Side-chain changes in a minibinder against the ATP synthase epsilon chain

The binder covers a patch of strands and loops on the ATP synthase epsilon chain from Bacillota. This surface combines isoleucine, valine and glycine residues with exposed backbone groups and several charged side chains. All structures and binding outcomes described here come from computation, and none has been measured.

Target sequence: MPEKPQTKRIWLEVVTPSKLELRKEVEYVVVPTIDGIIGILPGHIRLMTPLATGVLRYKIDNQDYYMAVSEGYLEVTPHKVIVLAEAADLPEEIDVQQALAEKRKAEAEMYKPFSQNMEIALSRAISKLEVARKTGQKIE

Starting minibinder, 65 residues: MKKYYAELYGEDDDELLKGFYVDENGDVYDAETDEYLDKKVETEEELLKVLKEININSYITIYQE

Predicted structure:
């Protein structure tokens, strides 16, 4: 097995259509993709793959940080990770009551004919609630 | 020569669970036992899809030499 760089960090950038949501040097980042959950450590192979809606986790000084990301693209180089997301939410940007309402609305509408995008809306709401839970916010 | 190495890590504890390698023919092996997994891949995306089916509560990282 190859040796991994133990002292190096990589740049993480999370970008939405409206702004640069995050730019930090991190030890690694764990990213939801359509091909599975991928951990990007320094020296990871180059790849570009569609992002899945879910929870992004990154580590700095042995502490975990979280954000919710929606669909988009992941671009990886050995030194930099770019997450291009349709929406991204830091823990402080998440309104738990609004996310709960969004979840319940999506669940209620999934039984209607032609409700094709309710699965995406549900995934987004669940991802926000999971980030809130992992960062100590009360759910319910 | 080996084309790729892949590692599975636990989501909760970040511990290495399993390693795999892919040879120059695209055949996927268990890195510890050298057992052939009856899977053949040509790309990183195919490798991710193959490994996704066997990893529960884990994340994948891939290296090339």
């Amino acid at each position: 097995m190859p040796e991994k760089p133990q002292t190096k960090r990589i740049w993480l950038e999370v970008v939405t259509p409206s702004k640069l949501e995050l730019r930090k040097e991190v030890e690694y980042v764990v990213v939801p993709t359509i091909d599975g959950i991928i951990g990007i450590l320094p020296g990871h192979i180059r790849l570009m793959t569609p992002l899945a809606t879910g929870v992004l986790r990154y580590k700095i000084d042995n502490q975990d940080y979280y954000m919710a990301v929606s669909e988009g693209y992941l671009e990886v180089t050995p030194h930099k990770v770019i997450v291009l997301a349709e929406a991204a939410d830091l823990p402080e940007e998440i309104d738990v009551q609004q996310a709960l309402a969004e979840k319940r609305k999506a669940e209620a509408e999934m039984y209607k004919p032609f409700s094709q995008n309710m699965e995406i809306a549900l995934s987004r709401a669940i991802s926000k609630l999971e980030v809130a839970r992992k960062t100590g916010q009360k759910i319910e | 020569m080996k084309k790729y190495y892949a590692e599975l890590y636990g989501e909760d504890d970040d511990e290495l669970l399993k390693g795999f390698y892919v040879d120059e023919n695209g055949d996927v092996y268990d890195a510890e036992t050298d057992e052939y997994l009856d899977k053949k891949v040509e790309t990183e995306e195919e490798l991710l899809k193959v490994l996704k089916e066997i990893n529960i509560n884990s994340y994948i990282t891939i290296y090339q030499e």

Each candidate is made from the best design so far, called the parent, and is compared with it. Every change is in the binder.

(1) Lysine 52 to serine alters a helix residue that hydrogen bonds to the backbone of target Ile34 and rests against Asp35 and Gly36. In the prediction, the variant looks like a better binder than the parent. Ser52 bonds to the backbone of target Asp35 instead, and binder Gln64 gains contact with target Ile45. A short polar side chain may fit more easily against this turn of the target. The change is carried forward.

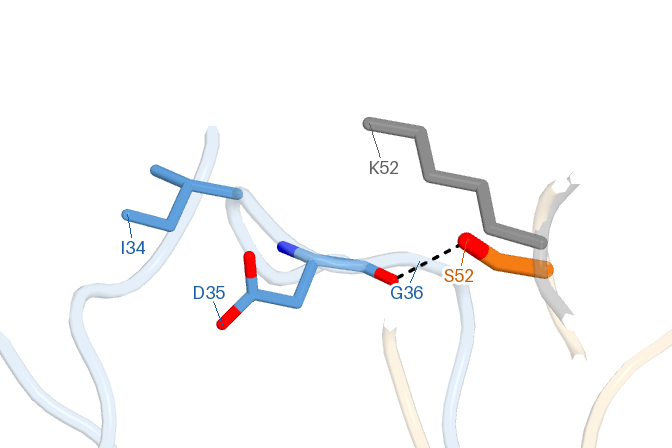
Lysine 52 to serine, with the old side chain gray, the new one orange, and target Ile34, Asp35 and Gly36 blue. Throughout, dashed lines are the polar contacts of just the one model drawn; the text goes by what most predictions agree on, which may be fewer bonds.

(2) Tyrosine 59 to aspartate replaces a ring in the binder's fifth strand that lies on target Val30, Ile37 and Gly39. In predicted binding, the advantage goes to the parent by a wide margin. The candidate cannot be placed reliably on the target, probably because a short, charged group is a poor cover for this nonpolar patch.

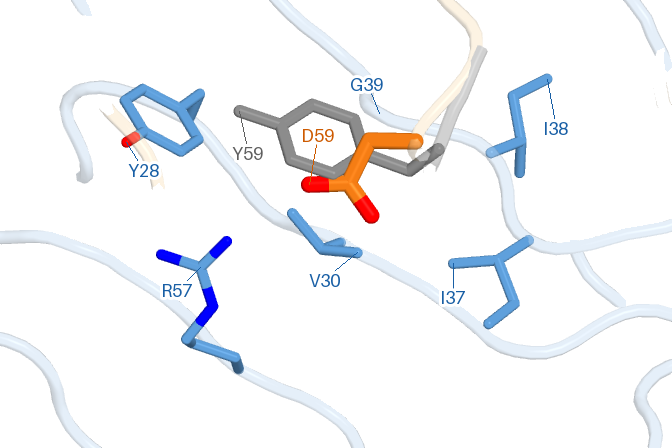
Tyrosine 59 to aspartate, laid onto the earlier pose beside target Val30, Ile37 and Gly39.

(3) Isoleucine 62 to tyrosine affects a fifth-strand residue whose backbone hydrogen bonds to target His44 and Ile45, and which also packs against that isoleucine. The change appears to impair predicted binding severely. No dependable pose emerges, and one possibility is that the large ring disturbs the backbone pairing. Ile62 stays.

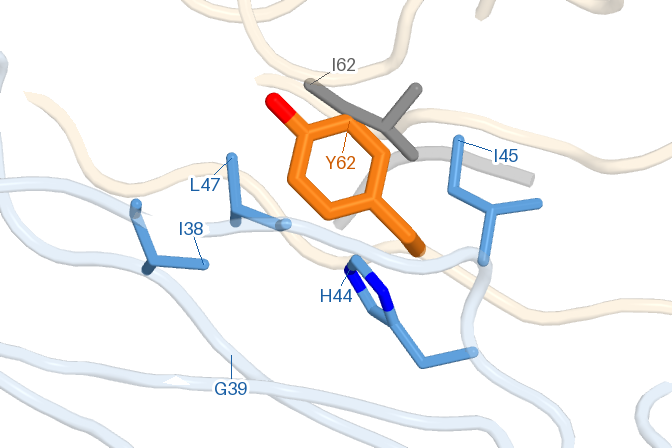
Isoleucine 62 to tyrosine, with target Ile38, His44, Ile45 and Leu47.

(4) Threonine 61 to methionine removes a fifth-strand hydroxyl that bonds to the backbone of target Gly39. As modelled, the variant looks like a far worse binder than the parent and is dropped. Its position on the target is uncertain. Methionine cannot replace the hydroxyl's bond and may be too long to sit so near the target backbone.

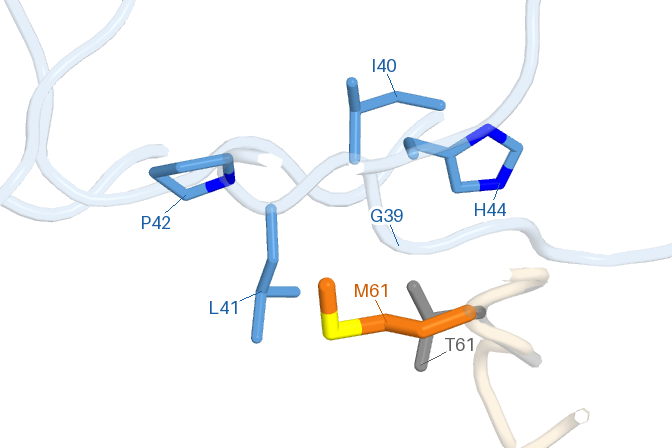
Threonine 61 to methionine, superimposed on the earlier pose near target Gly39, Leu41 and His44.

(5) Glycine 19 to serine and lysine 49 to arginine are made together. Gly19, in the second strand, has no lasting target contact, while Lys49, in the helix, leans on target Asp35. Against the parent, the predicted binding advantage lies with the variant. Arg49 keeps the packing and adds a salt bridge to target Asp35, Ser19 has no steady partner, and binder Ser52 loses its hydrogen bond to the target. The salt bridge is a plausible contributor, but neither change is tested alone. Both are carried forward.

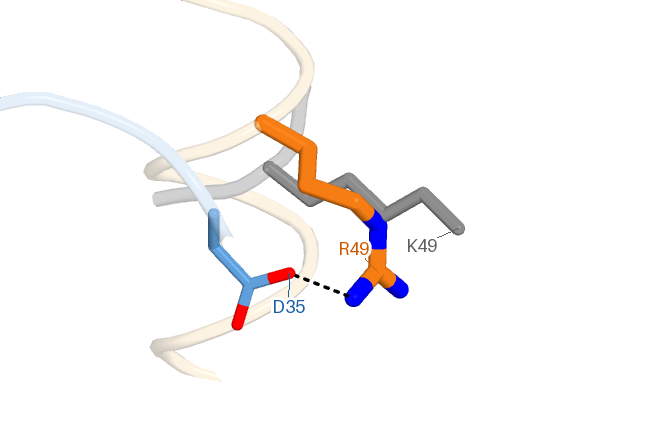
Lysine 49 to arginine, beside target Asp35.

(6) Tyrosine 63 to phenylalanine removes the hydroxyl from a fifth-strand ring that only grazes target Ile45. The change appears to weaken computed binding, and the parent stands. Phe63 brushes target Leu41 and Ile45, and such faint contacts do not explain the loss.

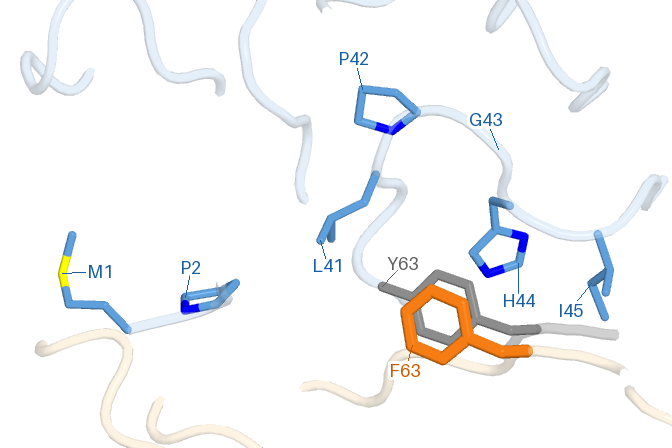
Tyrosine 63 to phenylalanine, with target Leu41, Gly43, His44 and Ile45.

(7) Arginine 49 to isoleucine replaces the helix side chain that packs and forms a salt bridge with target Asp35. The variant is predicted to be a much worse binder than the parent, which is retained. No reliable complex is obtained. A branched, nonpolar residue may suit both the helix and the neighbouring target carboxylate poorly.

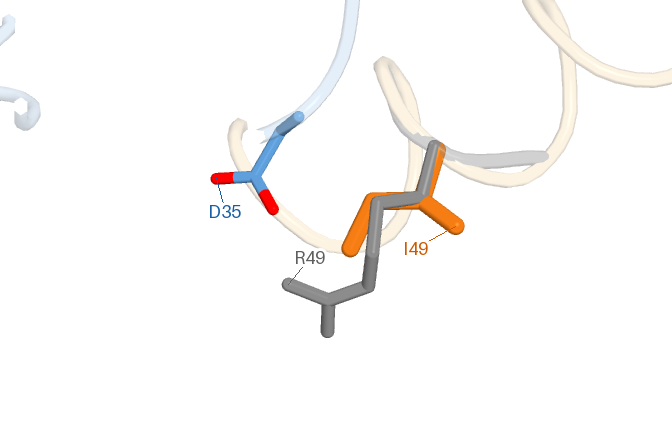
Arginine 49 to isoleucine, laid onto the earlier pose next to target Asp35.

(8) Isoleucine 60 to leucine is combined with glutamine 64 to phenylalanine. Ile60, in the fifth strand, pairs its backbone with those of target Ile37 and Gly39, and Gln64, in the following loop, touches target Ile45. The computed binding comparison favors the parent, so neither change is kept. The new residues preserve these contacts, although binder Arg49 stops packing against target Asp35. Leucine's weaker preference for strands could matter, but the two changes cannot be separated.

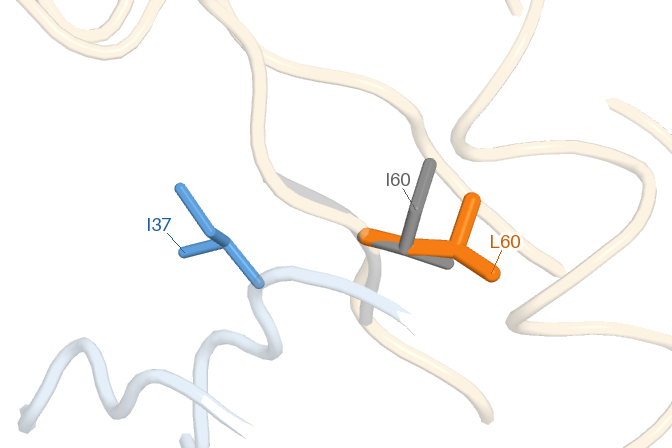
Isoleucine 60 to leucine, beside target Ile37.

(9) Isoleucine 62 to serine shrinks a strand residue whose backbone, in this parent, bonds to target His44. The change appears to impair modelled binding greatly and is discarded. The candidate has no well-defined placement. Serine offers the same backbone groups, so isoleucine's branched, nonpolar side chain probably helps hold the strand in shape for pairing.

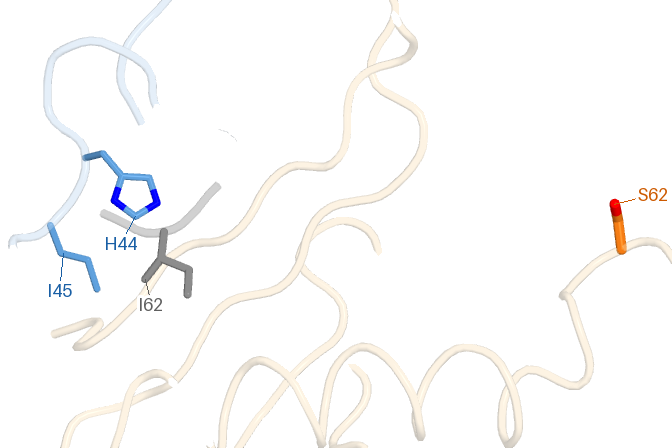
Isoleucine 62 to serine, superimposed on the earlier pose with target His44 and Ile45.

(10) Tyrosine 59 to phenylalanine takes the hydroxyl off the strand residue covering target Val30, Ile37 and Gly39. In the prediction, the variant looks like a worse binder than the parent. Phe59 covers the same residues, while binder Arg49 gains a backbone bond to target Asp35 and binder Gln64 leaves target Ile45. Comparison with aspartate suggests that the ring maintains the pose and the hydroxyl adds something the contacts do not reveal. Tyr59 stays.

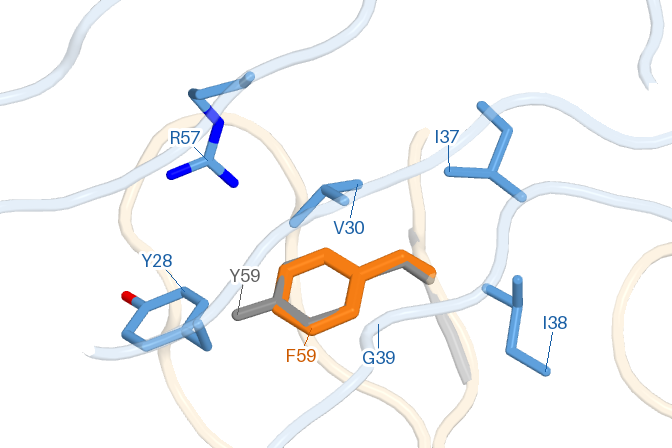
Tyrosine 59 to phenylalanine, with target Tyr28, Val30, Ile37, Gly39 and Arg57.

(11) Isoleucine 62 to tyrosine is repeated in the parent carrying Ser19 and Arg49, where the Ile62 backbone bonds to target His44. The parent holds a large advantage in predicted binding and is kept. Again no trustworthy pose results. Taken with serine, this suggests that the position depends on isoleucine's shape, which neither a larger ring nor a small polar group reproduces.

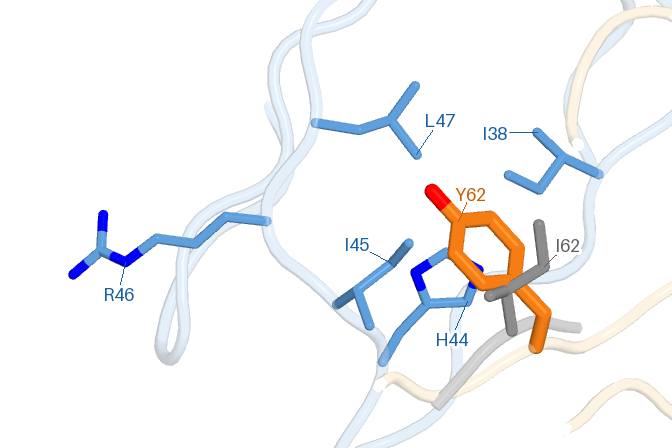
Isoleucine 62 to tyrosine, laid onto the earlier pose among target Ile38, His44, Ile45 and Leu47.

(12) Glutamate 44 to proline alters a residue early in the binder helix that lies against target Ile45. The change appears to improve predicted binding. Pro44 keeps that contact, binder Arg49 gains a backbone-to-backbone bond with target Asp35, and binder Gln64 loses its contact with target Ile45. Proline is often comfortable in the first turn of a helix, and its nonpolar ring may be a better neighbour for isoleucine than a carboxylate. The change is carried forward.

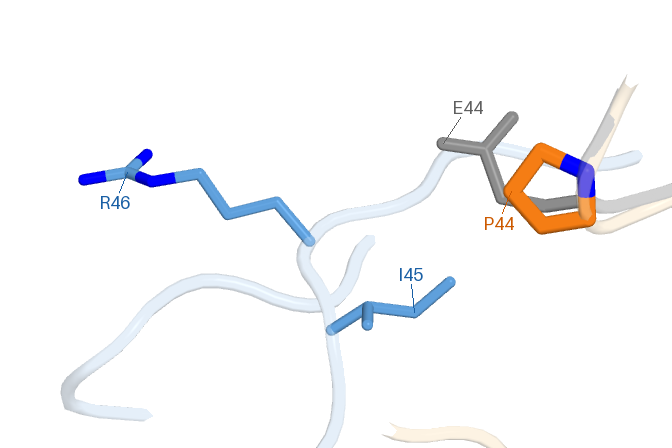
Glutamate 44 to proline, beside target Ile45 and Arg46.

(13) Glutamate 7 to tyrosine places a ring at a first-strand position with no steady target contact. As computed, the variant looks like a worse binder than the parent and is set aside. Tyr7 reaches target Met1, binder Tyr4 and Gln64 meet target Ile45, and binder Thr61 trades packing for a hydrogen bond at target Gly39. These contacts do not account for the decline, though touching a probably mobile chain end may be worth little.

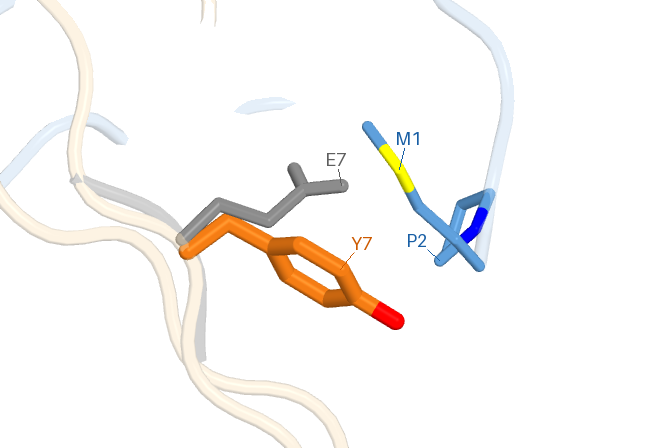
Glutamate 7 to tyrosine, with target Met1 and Pro2.

(14) Leucine 48 to proline replaces a helix side chain that sits against target Asp35, Gly36 and Ile38. In predicted binding, the variant and the parent tie, and Leu48 is retained. Pro48 keeps only the Gly36 contact, and binder Tyr63 leaves target Gly43 and His44. Meanwhile, binder Tyr4 and Glu45 reach target Ile45 and Leu47 respectively, and binder Thr61 switches from packing to hydrogen bonding at target Gly39. The gains may offset the losses.

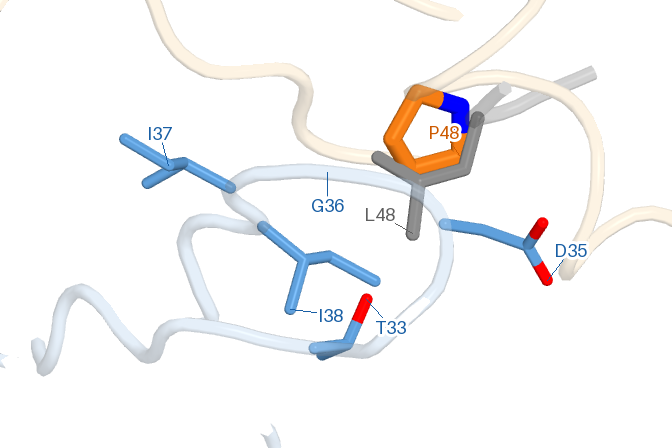
Leucine 48 to proline, with target Asp35, Gly36 and Ile38.

(15) Arginine 49 to histidine changes a helix residue that, in this parent, holds target Asp35 through a bond between their backbones. The change appears to have no effect on modelled binding and is not adopted. His49 keeps the bond, and binder Tyr4 and Gln64 gain contact with target Ile45. A salt bridge therefore seems dispensable in this parent, and histidine's polarity may explain why it fares better than isoleucine did earlier.

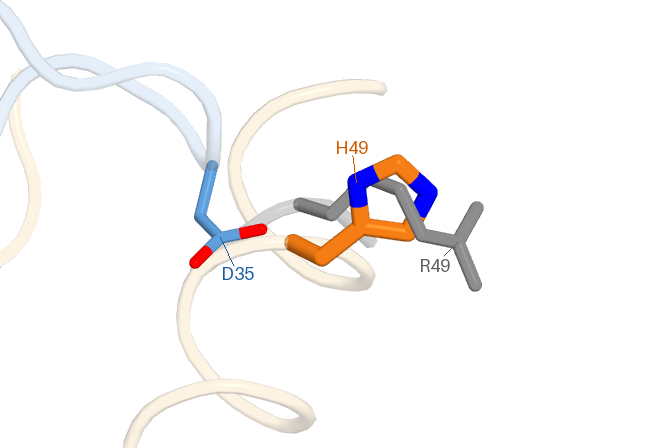
Arginine 49 to histidine, beside target Asp35.

(16) Aspartate 14 to glycine is paired with arginine 49 to phenylalanine. Asp14, in a binder loop, forms salt bridges with target Arg57 and Lys59, hydrogen bonds to target Tyr28, and packs and pairs backbones with target Met1, while lying near the like charge of target Asp64. Arg49 has its backbone bond to target Asp35. In the prediction, the variant looks like a far worse binder than the parent. Gly14 has no stable contact, whereas Phe49 keeps the backbone bond and packs against Asp35. Binder Tyr4, Glu45 and Ser52 gain contacts, and binder Tyr63 leaves target Gly43. Losing the aspartate's polar network is a likely cause, but a nonpolar residue at position 49 may also contribute. Neither change is kept.

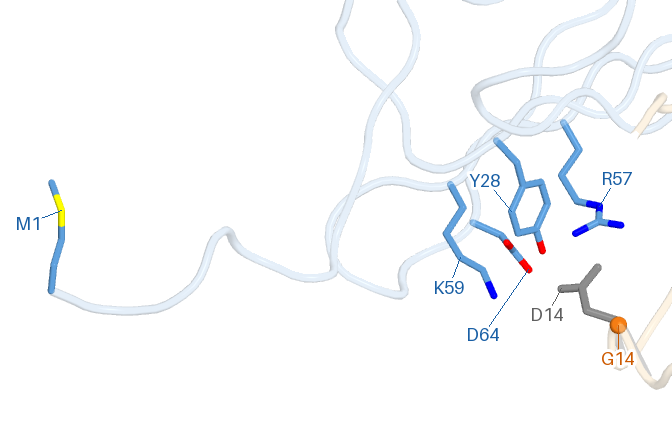
Aspartate 14 to glycine, with target Met1, Tyr28, Arg57, Lys59 and Asp64.

(17) Threonine 61 to serine removes a methyl group from a fifth-strand residue that now rests on target Gly39 without a hydrogen bond. The advantage in computed binding goes to the variant. Ser61 bonds to the backbone of that glycine. The smaller side chain may orient its hydroxyl more freely in a tight space, which also fits the result with methionine. The change is carried forward.

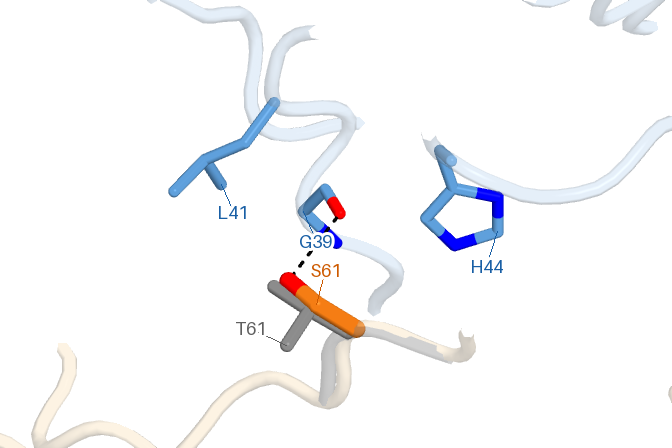
Threonine 61 to serine, with target Gly39, Leu41 and His44.

(18) Glutamate 7 to tyrosine, in the first strand, is combined with aspartate 12 to glutamate, in a loop. Neither original residue touches the target consistently. The pair appears to impair predicted binding, and the parent stands. Tyr7 bonds to the backbone of target Met1 and lies against Met1 and Pro2, while Glu12 forms a salt bridge with target Lys134. The added contacts leave the loss unexplained, although Tyr7 is also unfavorable alone in candidate 13.

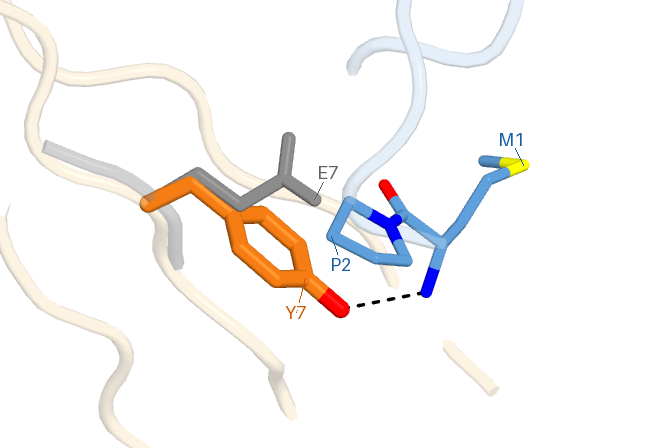
Glutamate 7 to tyrosine, beside target Met1 and Pro2.

The best design overall is candidate 17, which carries glycine 19 to serine, glutamate 44 to proline, lysine 49 to arginine, lysine 52 to serine and threonine 61 to serine. It is predicted to bind far better than the starting design, and its interface is modelled with confidence.

Final sequence: MKKYYAELYGEDDDELLKSFYVDENGDVYDAETDEYLDKKVETPEELLRVLSEININSYISIYQE

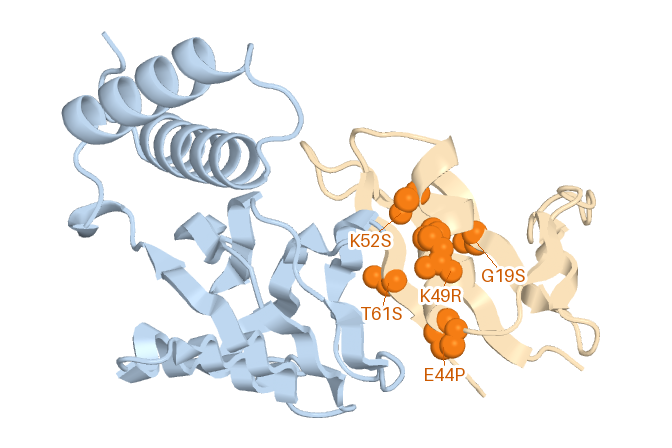
The whole final complex, with the target pale blue, the binder pale orange, and side chains that differ from the start as orange spheres.

The predictions favor a binder that lays a strand along the target backbone, with binder Ile60 pairing to target Ile37 and Gly39, and binder Ile62 bonding to target His44 and Ile45. Along that strand they favor tyrosine at 59 over target Val30 and Ile37, a small hydroxyl side chain at 61 facing target Gly39, isoleucine at 62 and tyrosine at 63. In the binder helix they favor proline at 44 beside target Ile45, serine at 52, and a polar residue such as arginine or histidine at 49 beside target Asp35. Binder Leu48 adds packing on target Ile38 but tolerates proline. An acidic residue at binder position 14, facing target Tyr28, Arg57 and Lys59, is probably worth keeping, although it is never changed alone.

The largest predicted losses from single changes come with aspartate at binder position 59, methionine at 61, tyrosine or serine at 62, and isoleucine at 49. Removing the tyrosine hydroxyl at 59 or 63 is also disfavored, as is reaching for the target's amino terminus with a tyrosine at 7, even though this adds contacts.